The target is a DUF5318 domain-containing protein from Frankiaceae.

Target sequence: MRPRSVIDYALARRATLADLFAGRISSLDVCDAHPYLLRAARYHGERTTKRCPVCRGGDPLIHVTYAYGDELGESSGRVRTTRELPALASRYSELRIYVVEVCPPCGWNHLVTSYVIGTGEPRAKKQIRRRTADR

Starting binder: MSEEQKELQRREMQKFAELFKKFKKKYKKKKKKPDNPDDPDDDPEELFFSPYIIFRQLMRKNPEFVSDEMKEMMEDL

In silico complex, binder last:
């Protein structure tokens, strides 16, 4: 799998945290994870070794990965594991991947990276009938 | 941030906004209740809000690229 159009949100994250720690914004502005994001983190999130930059609690940050693409049909927008991305990338021409970090105890949430995967080949007149993930 | 990175972020935000429009139209037409409402993977409302979660983040990180149309799309939620 070779990602394209990679955006790394580390600089934006650092800038947001600088604003928070300088008092230019409050934790209410950044610790507002949507209930559906928290639910995705609980059931389908992937634990990291990183700590929340706000509460610095003992719980690890959770990564939630979303995949979008017209070829996914009704599965577009479902949460995916990093393990299943290579198979999706080999089957579909273009999928947009978004990774969000979440701190369930305090609600911190921030984009980590986004990128495009897939073969890059236009599909023929017929749809591919493979079912890689039905979540 | 370089001009190349700004242009990439602008393009990706615009592409996501178009994706979000498609999502809203598709799920309004469907109006389907979940077959198993206790299963978080089978909740159409959760899937409908999936791009809202991402788009909210994109708008926060790219305020200079936020149009009035994008703001209106978010107000419907």
């Amino acid at each position: 799998m070779r990602p394209r159009s990679v955006i790394d949100y580390a600089l934006a994250r650092r800038a947001t945290l600088a604003d928070l720690f300088a008092g230019r914004i409050s934790s209410l502005d950044v610790c507002d994870a949507h209930p559906y994001l928290l639910r995705a983190a609980r059931y389908h999130g992937e634990r990291t070794t990183k700590r929340c930059p706000v509460c610095r609690g003992g719980d690890p940050l959770i990564h939630v990965t979303y995949a979008y693409g017209d070829e996914l049909g009704e599965s577009s927008g479902r949460v995916r594991t990093t393990r299943e991305l290579p198979a999706l990338a080999s089957r579909y021409s273009e999928l947009r991947i978004y990774v969000v970090e979440v701190c369930p105890p305090c609600g911190w949430n921030h984009l980590v990276t986004s990128y495009v995967i897939g073969t890059g080949e236009p599909r023929a007149k017929k749809q591919i009938r493979r079912r890689t993930a039905d979540r | 941030m370089s001009e190349e990175q700004k242009e990439l972020q602008r393009r990706e935000m615009q592409k996501f906004a178009e994706l979000f429009k498609k999502f809203k139209k598709k799920y309004k037409k469907k109006k389907k209740k979940p077959d198993n409402p206790d299963d978080p993977d089978d909740d159409p409302e959760e899937l409908f809000f999936s791009p809202y979660i991402i788009f909210r983040q994109l708008m926060r990180k790219n305020p200079e690229f936020v149009s009035d149309e994008m703001k209106e799309m978010m107000e419907d939620l």

All structures and binding outcomes here are computational predictions, and none has been measured.

The first mutant carries D35P, in a binder loop where the aspartate has no stable contact with the target. D35P is predicted to leave a far weaker binder than the starting design, which remains the template, the best design so far. The proline only grazes target Y36, and nearby binder D41 loses its hydrogen bond to target H44. Proline restricts the backbone, so it may distort the loop.

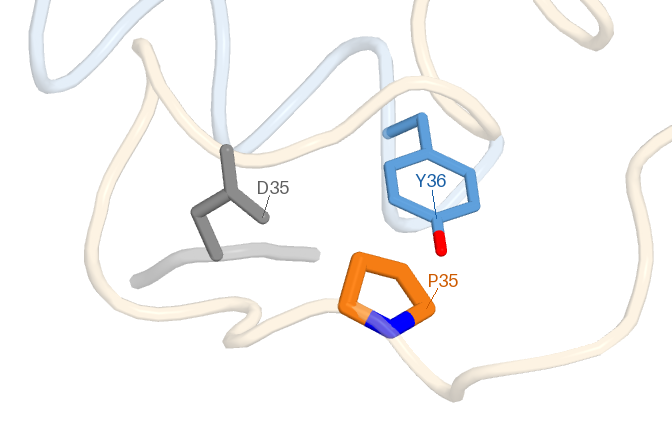
D35P is shown near target Y36, with the old binder overlaid on the new pose, the old side chain gray, the new one orange and target residues blue. Here and below, any dashes link polar atoms that lie close in one sampled model; only those that persist from model to model count as bonds in the text.

E12Y, in the binder's first helix, replaces a glutamate that touches target I7 and forms a salt bridge with target R96. The modelled complex is likely far looser than with the template. The tyrosine rests against R96 but cannot pair with its charge, which probably explains the loss.

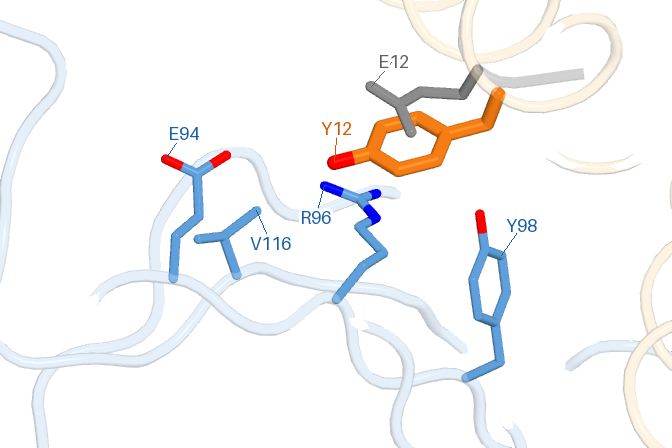
E12Y is shown with target E94, R96, Y98 and V116, the old binder overlaid on the new pose.

D43E lengthens a binder loop residue that just brushes target Y36. Its predicted effect on binding is a large reduction. The mutant cannot be placed reliably on the target, so contacts offer no explanation.

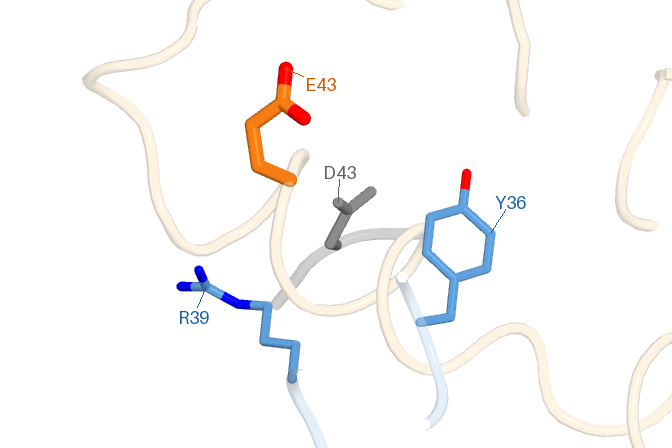
D43E is shown near target Y36 and R39.

E12R reverses the charge of the binder glutamate that meets target I7 and R96. It leaves a much weaker binder in the prediction. The arginine still touches I7, but the salt bridge is gone, and binder L8 and Q9 lose their hold on the target. Together with E12Y, this suggests that R96 needs an acidic partner here.

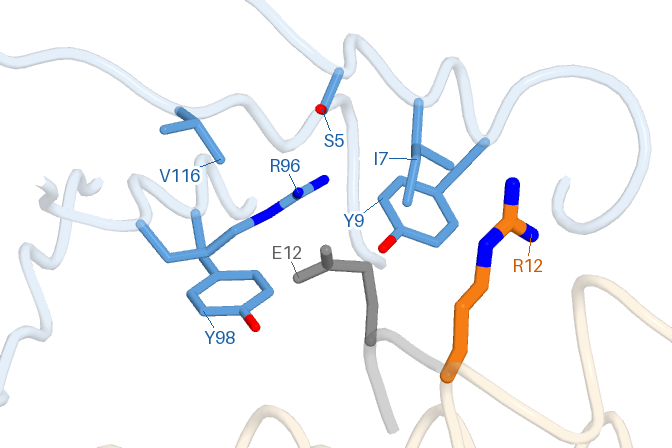
E12R is shown among target I7, Y9, R96 and Y98.

E45K reverses a charge in the binder's second helix, where the glutamate lies against target Y36. The complex is expected to be far looser than with the template. No reliable pose emerges, so repulsion from a basic target residue such as R39 is only a guess.

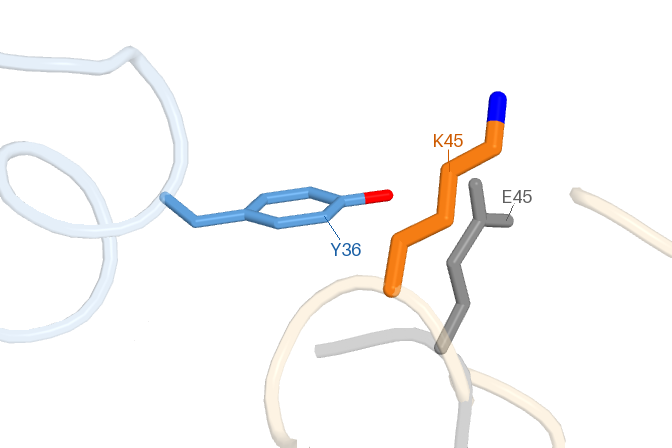
E45K is shown beside target Y36.

D43N removes the charge from the binder loop aspartate that skims target Y36. The computed effect is a large drop in binding. The asparagine makes equally little contact, while binder P40 slips off target R39 and binder L58 off target Y98. Since glutamate also fares badly, the loop may depend on both the length and the charge of aspartate.

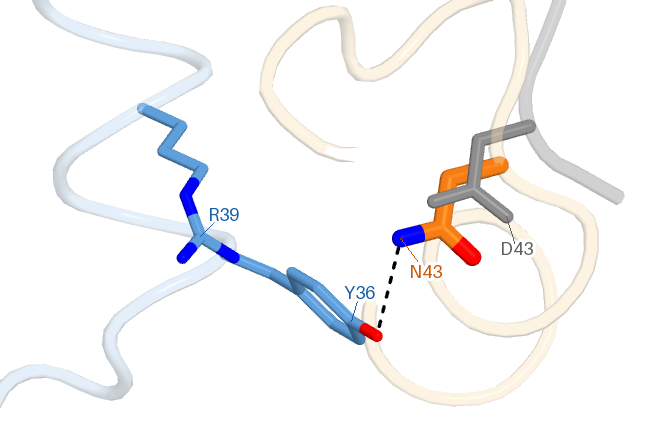
D43N is shown near target Y36 and R39.

P51S replaces a proline in the binder's second helix that sits against target Y68. The mutation yields a stronger predicted binder and becomes the template. The backbone of S51 hydrogen-bonds to Y68, and binder Q57 gains contact with target H110, although binder K22 loses its salt bridge to target D70. Serine has the backbone NH that proline lacks, which may help the helix settle against the tyrosine.

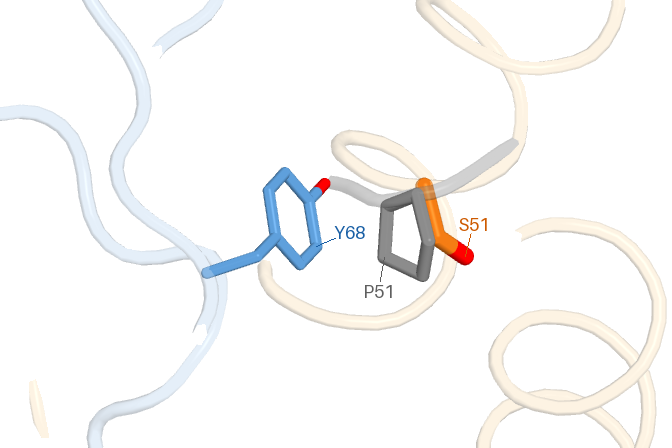
P51S is shown beside target Y68.

Q9R changes a glutamine in the binder's first helix that touches target I7. The modelled complex is likely tighter than with P51S alone, so the template now carries both mutations. The arginine keeps I7 and also reaches target Y9. Its length and flat guanidinium group suit an aromatic neighbor, a plausible source of the gain.

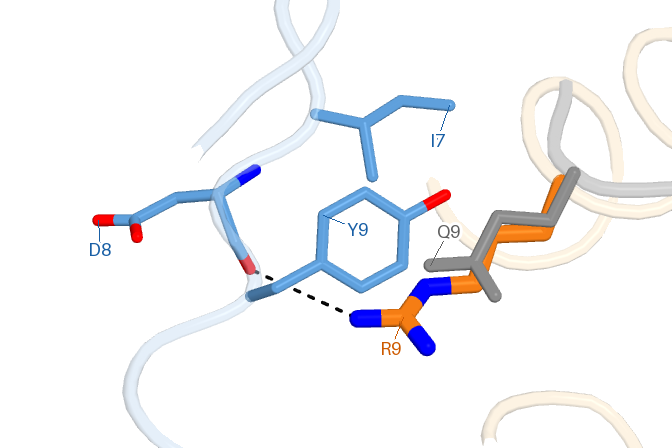
Q9R is shown with target I7, D8 and Y9.

F49Y adds a hydroxyl to a ring in the binder's second helix that lies against target H34 and Y36. The predicted effect is neutral, and the template keeps F49. Tyrosine touches the same residues, suggesting that the ring does the work and the hydroxyl adds little.

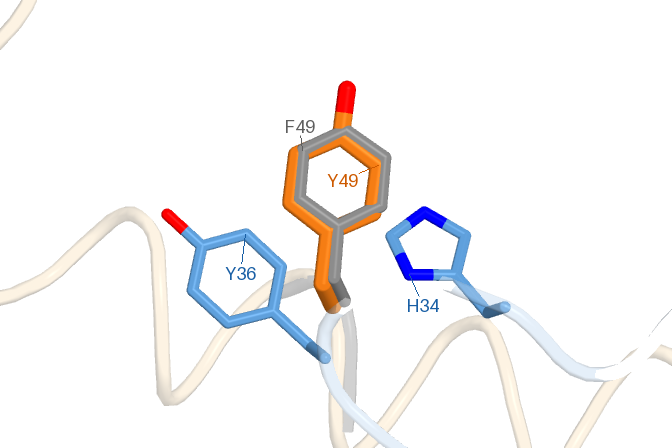
F49Y is shown with target H34 and Y36.

L47Q puts a polar side chain in the binder's second helix, where leucine covers target G77 and R78. It leaves a binder predicted to be about equally good and is not carried forward. The glutamine hydrogen-bonds to the backbone of target G73 and S76 and touches target E74. These new contacts seem to roughly offset the lost packing.

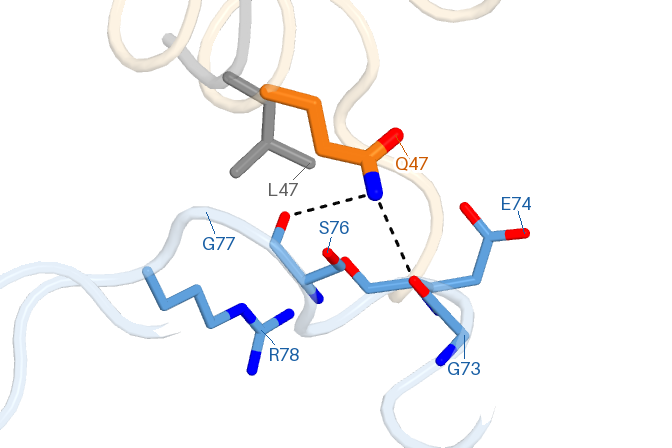
L47Q is shown with target G73, E74, S76, G77 and R78.

Q57T shortens a residue in the binder's second helix that hydrogen-bonds to the backbone and side chain of target N109 and rests on target H110 and L111. The complex is predicted to be looser than with the template. Threonine retains only the L111 contact, probably because it is too short to reach the other partners.

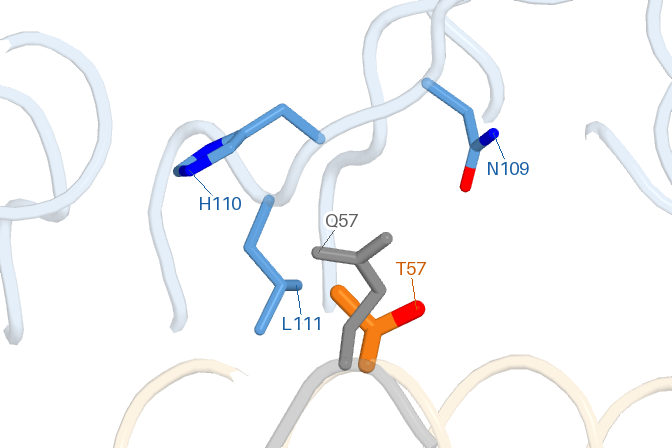
Q57T is shown with target N109, H110 and L111.

Y52H, in the same binder helix, swaps the ring that leans on target H34 for a smaller one. The computed effect on binding is a reduction. The histidine finds no lasting contact, and binder R56 loses its hydrogen bond to the backbone of target D32. The larger ring may steady this part of the interface.

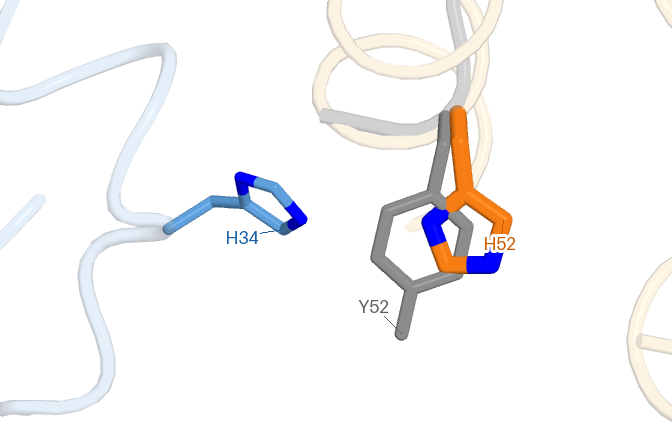
Y52H is shown beside target H34.

R56Y, one helical turn along, replaces the binder arginine that holds target D32 through a salt bridge and a bond to its backbone. It leaves a weaker predicted binder. Tyrosine still touches and hydrogen-bonds to D32, but a neutral hydroxyl is apparently a poor substitute for a positive charge.

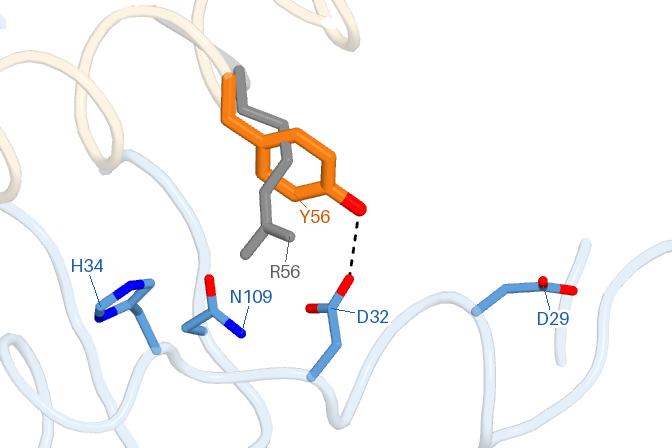
R56Y is shown with target D29, D32, H34 and N109.

S50K introduces a long, charged side chain in the binder's second helix, where serine nestles against target Y66. The modelled complex is likely far looser than with the template. The lysine keeps Y66 and adds a backbone hydrogen bond to target Y68, but binder E12 loses its hydrogen bonds to target Y9 and Y98. The added bulk may shift the binder enough to disturb its other helix.

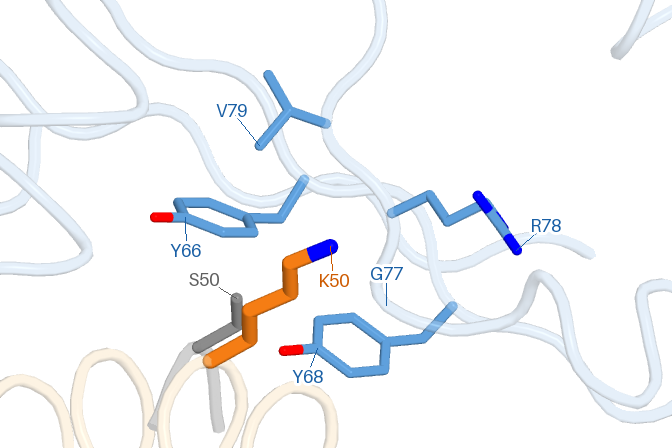
S50K is shown with target Y66, Y68, G77, R78 and V79.

F23W enlarges a ring in the binder's first helix that contacts target Y68 and S76. Judged against the template, predicted binding falls. The tryptophan leaves Y68 and only brushes target E74 and S76. It probably fits poorly in the space that phenylalanine fills, a cost that contacts gained elsewhere do not repay.

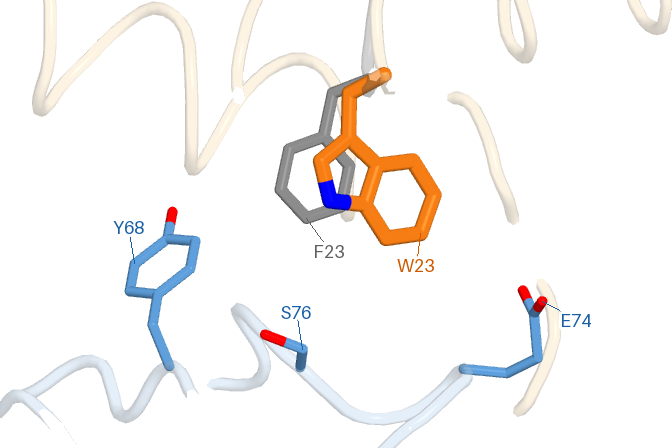
F23W is shown with target Y68, E74 and S76.

E45M replaces the binder glutamate that, in this template, both touches and hydrogen-bonds to target Y36. It leaves a binder of about the same predicted strength, so the template stays unchanged. Methionine keeps the packing without the hydrogen bond, while the binder loop gains contacts with target R39 and Y43. A negative charge thus seems dispensable here, and E45K may have suffered mainly from adding a positive one.

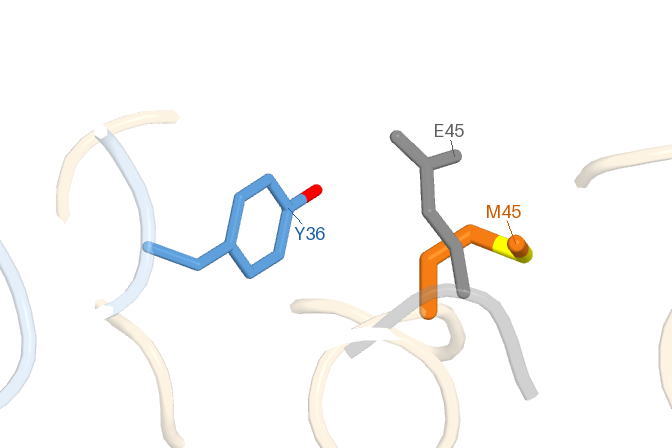
E45M is shown beside target Y36.

The best design overall combines P51S and Q9R. Its interface is modelled with confidence, and it is predicted to bind far better than the starting binder.

Final binder: MSEEQKELRRREMQKFAELFKKFKKKYKKKKKKPDNPDDPDDDPEELFFSSYIIFRQLMRKNPEFVSDEMKEMMEDL

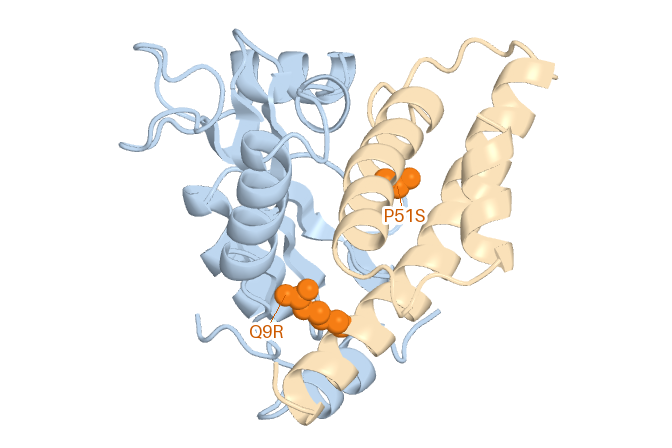
The final complex shows the target in pale blue and the binder in pale orange, with the Q9R and P51S side chains as orange spheres.

The predictions favor a binder that engages this target with both helices. On the first, they favor a long arginine at position 9 reaching target I7 and Y9, an acid at 12 facing target R96, and phenylalanine rather than tryptophan at 23. On the second, they favor a small residue at 50, serine rather than proline at 51 for a backbone bond to target Y68, and phenylalanine or tyrosine at 49 and tyrosine at 52 around target H34. Arginine at 56 suits target D32, and glutamine at 57 has the reach for target N109. Binder F16, L19, I53, I54 and L58 supply hydrophobic packing against a tyrosine-rich surface, though no mutant tests them.

Binder positions 45 and 47 tolerate methionine and glutamine, respectively, without predicted gain. The changes to avoid are breaking the charge pairs at 12 and 56, shrinking 52 or 57, placing lysine at 45 or 50, and altering loop residues D35 and D43, which appear to matter despite hardly meeting the target.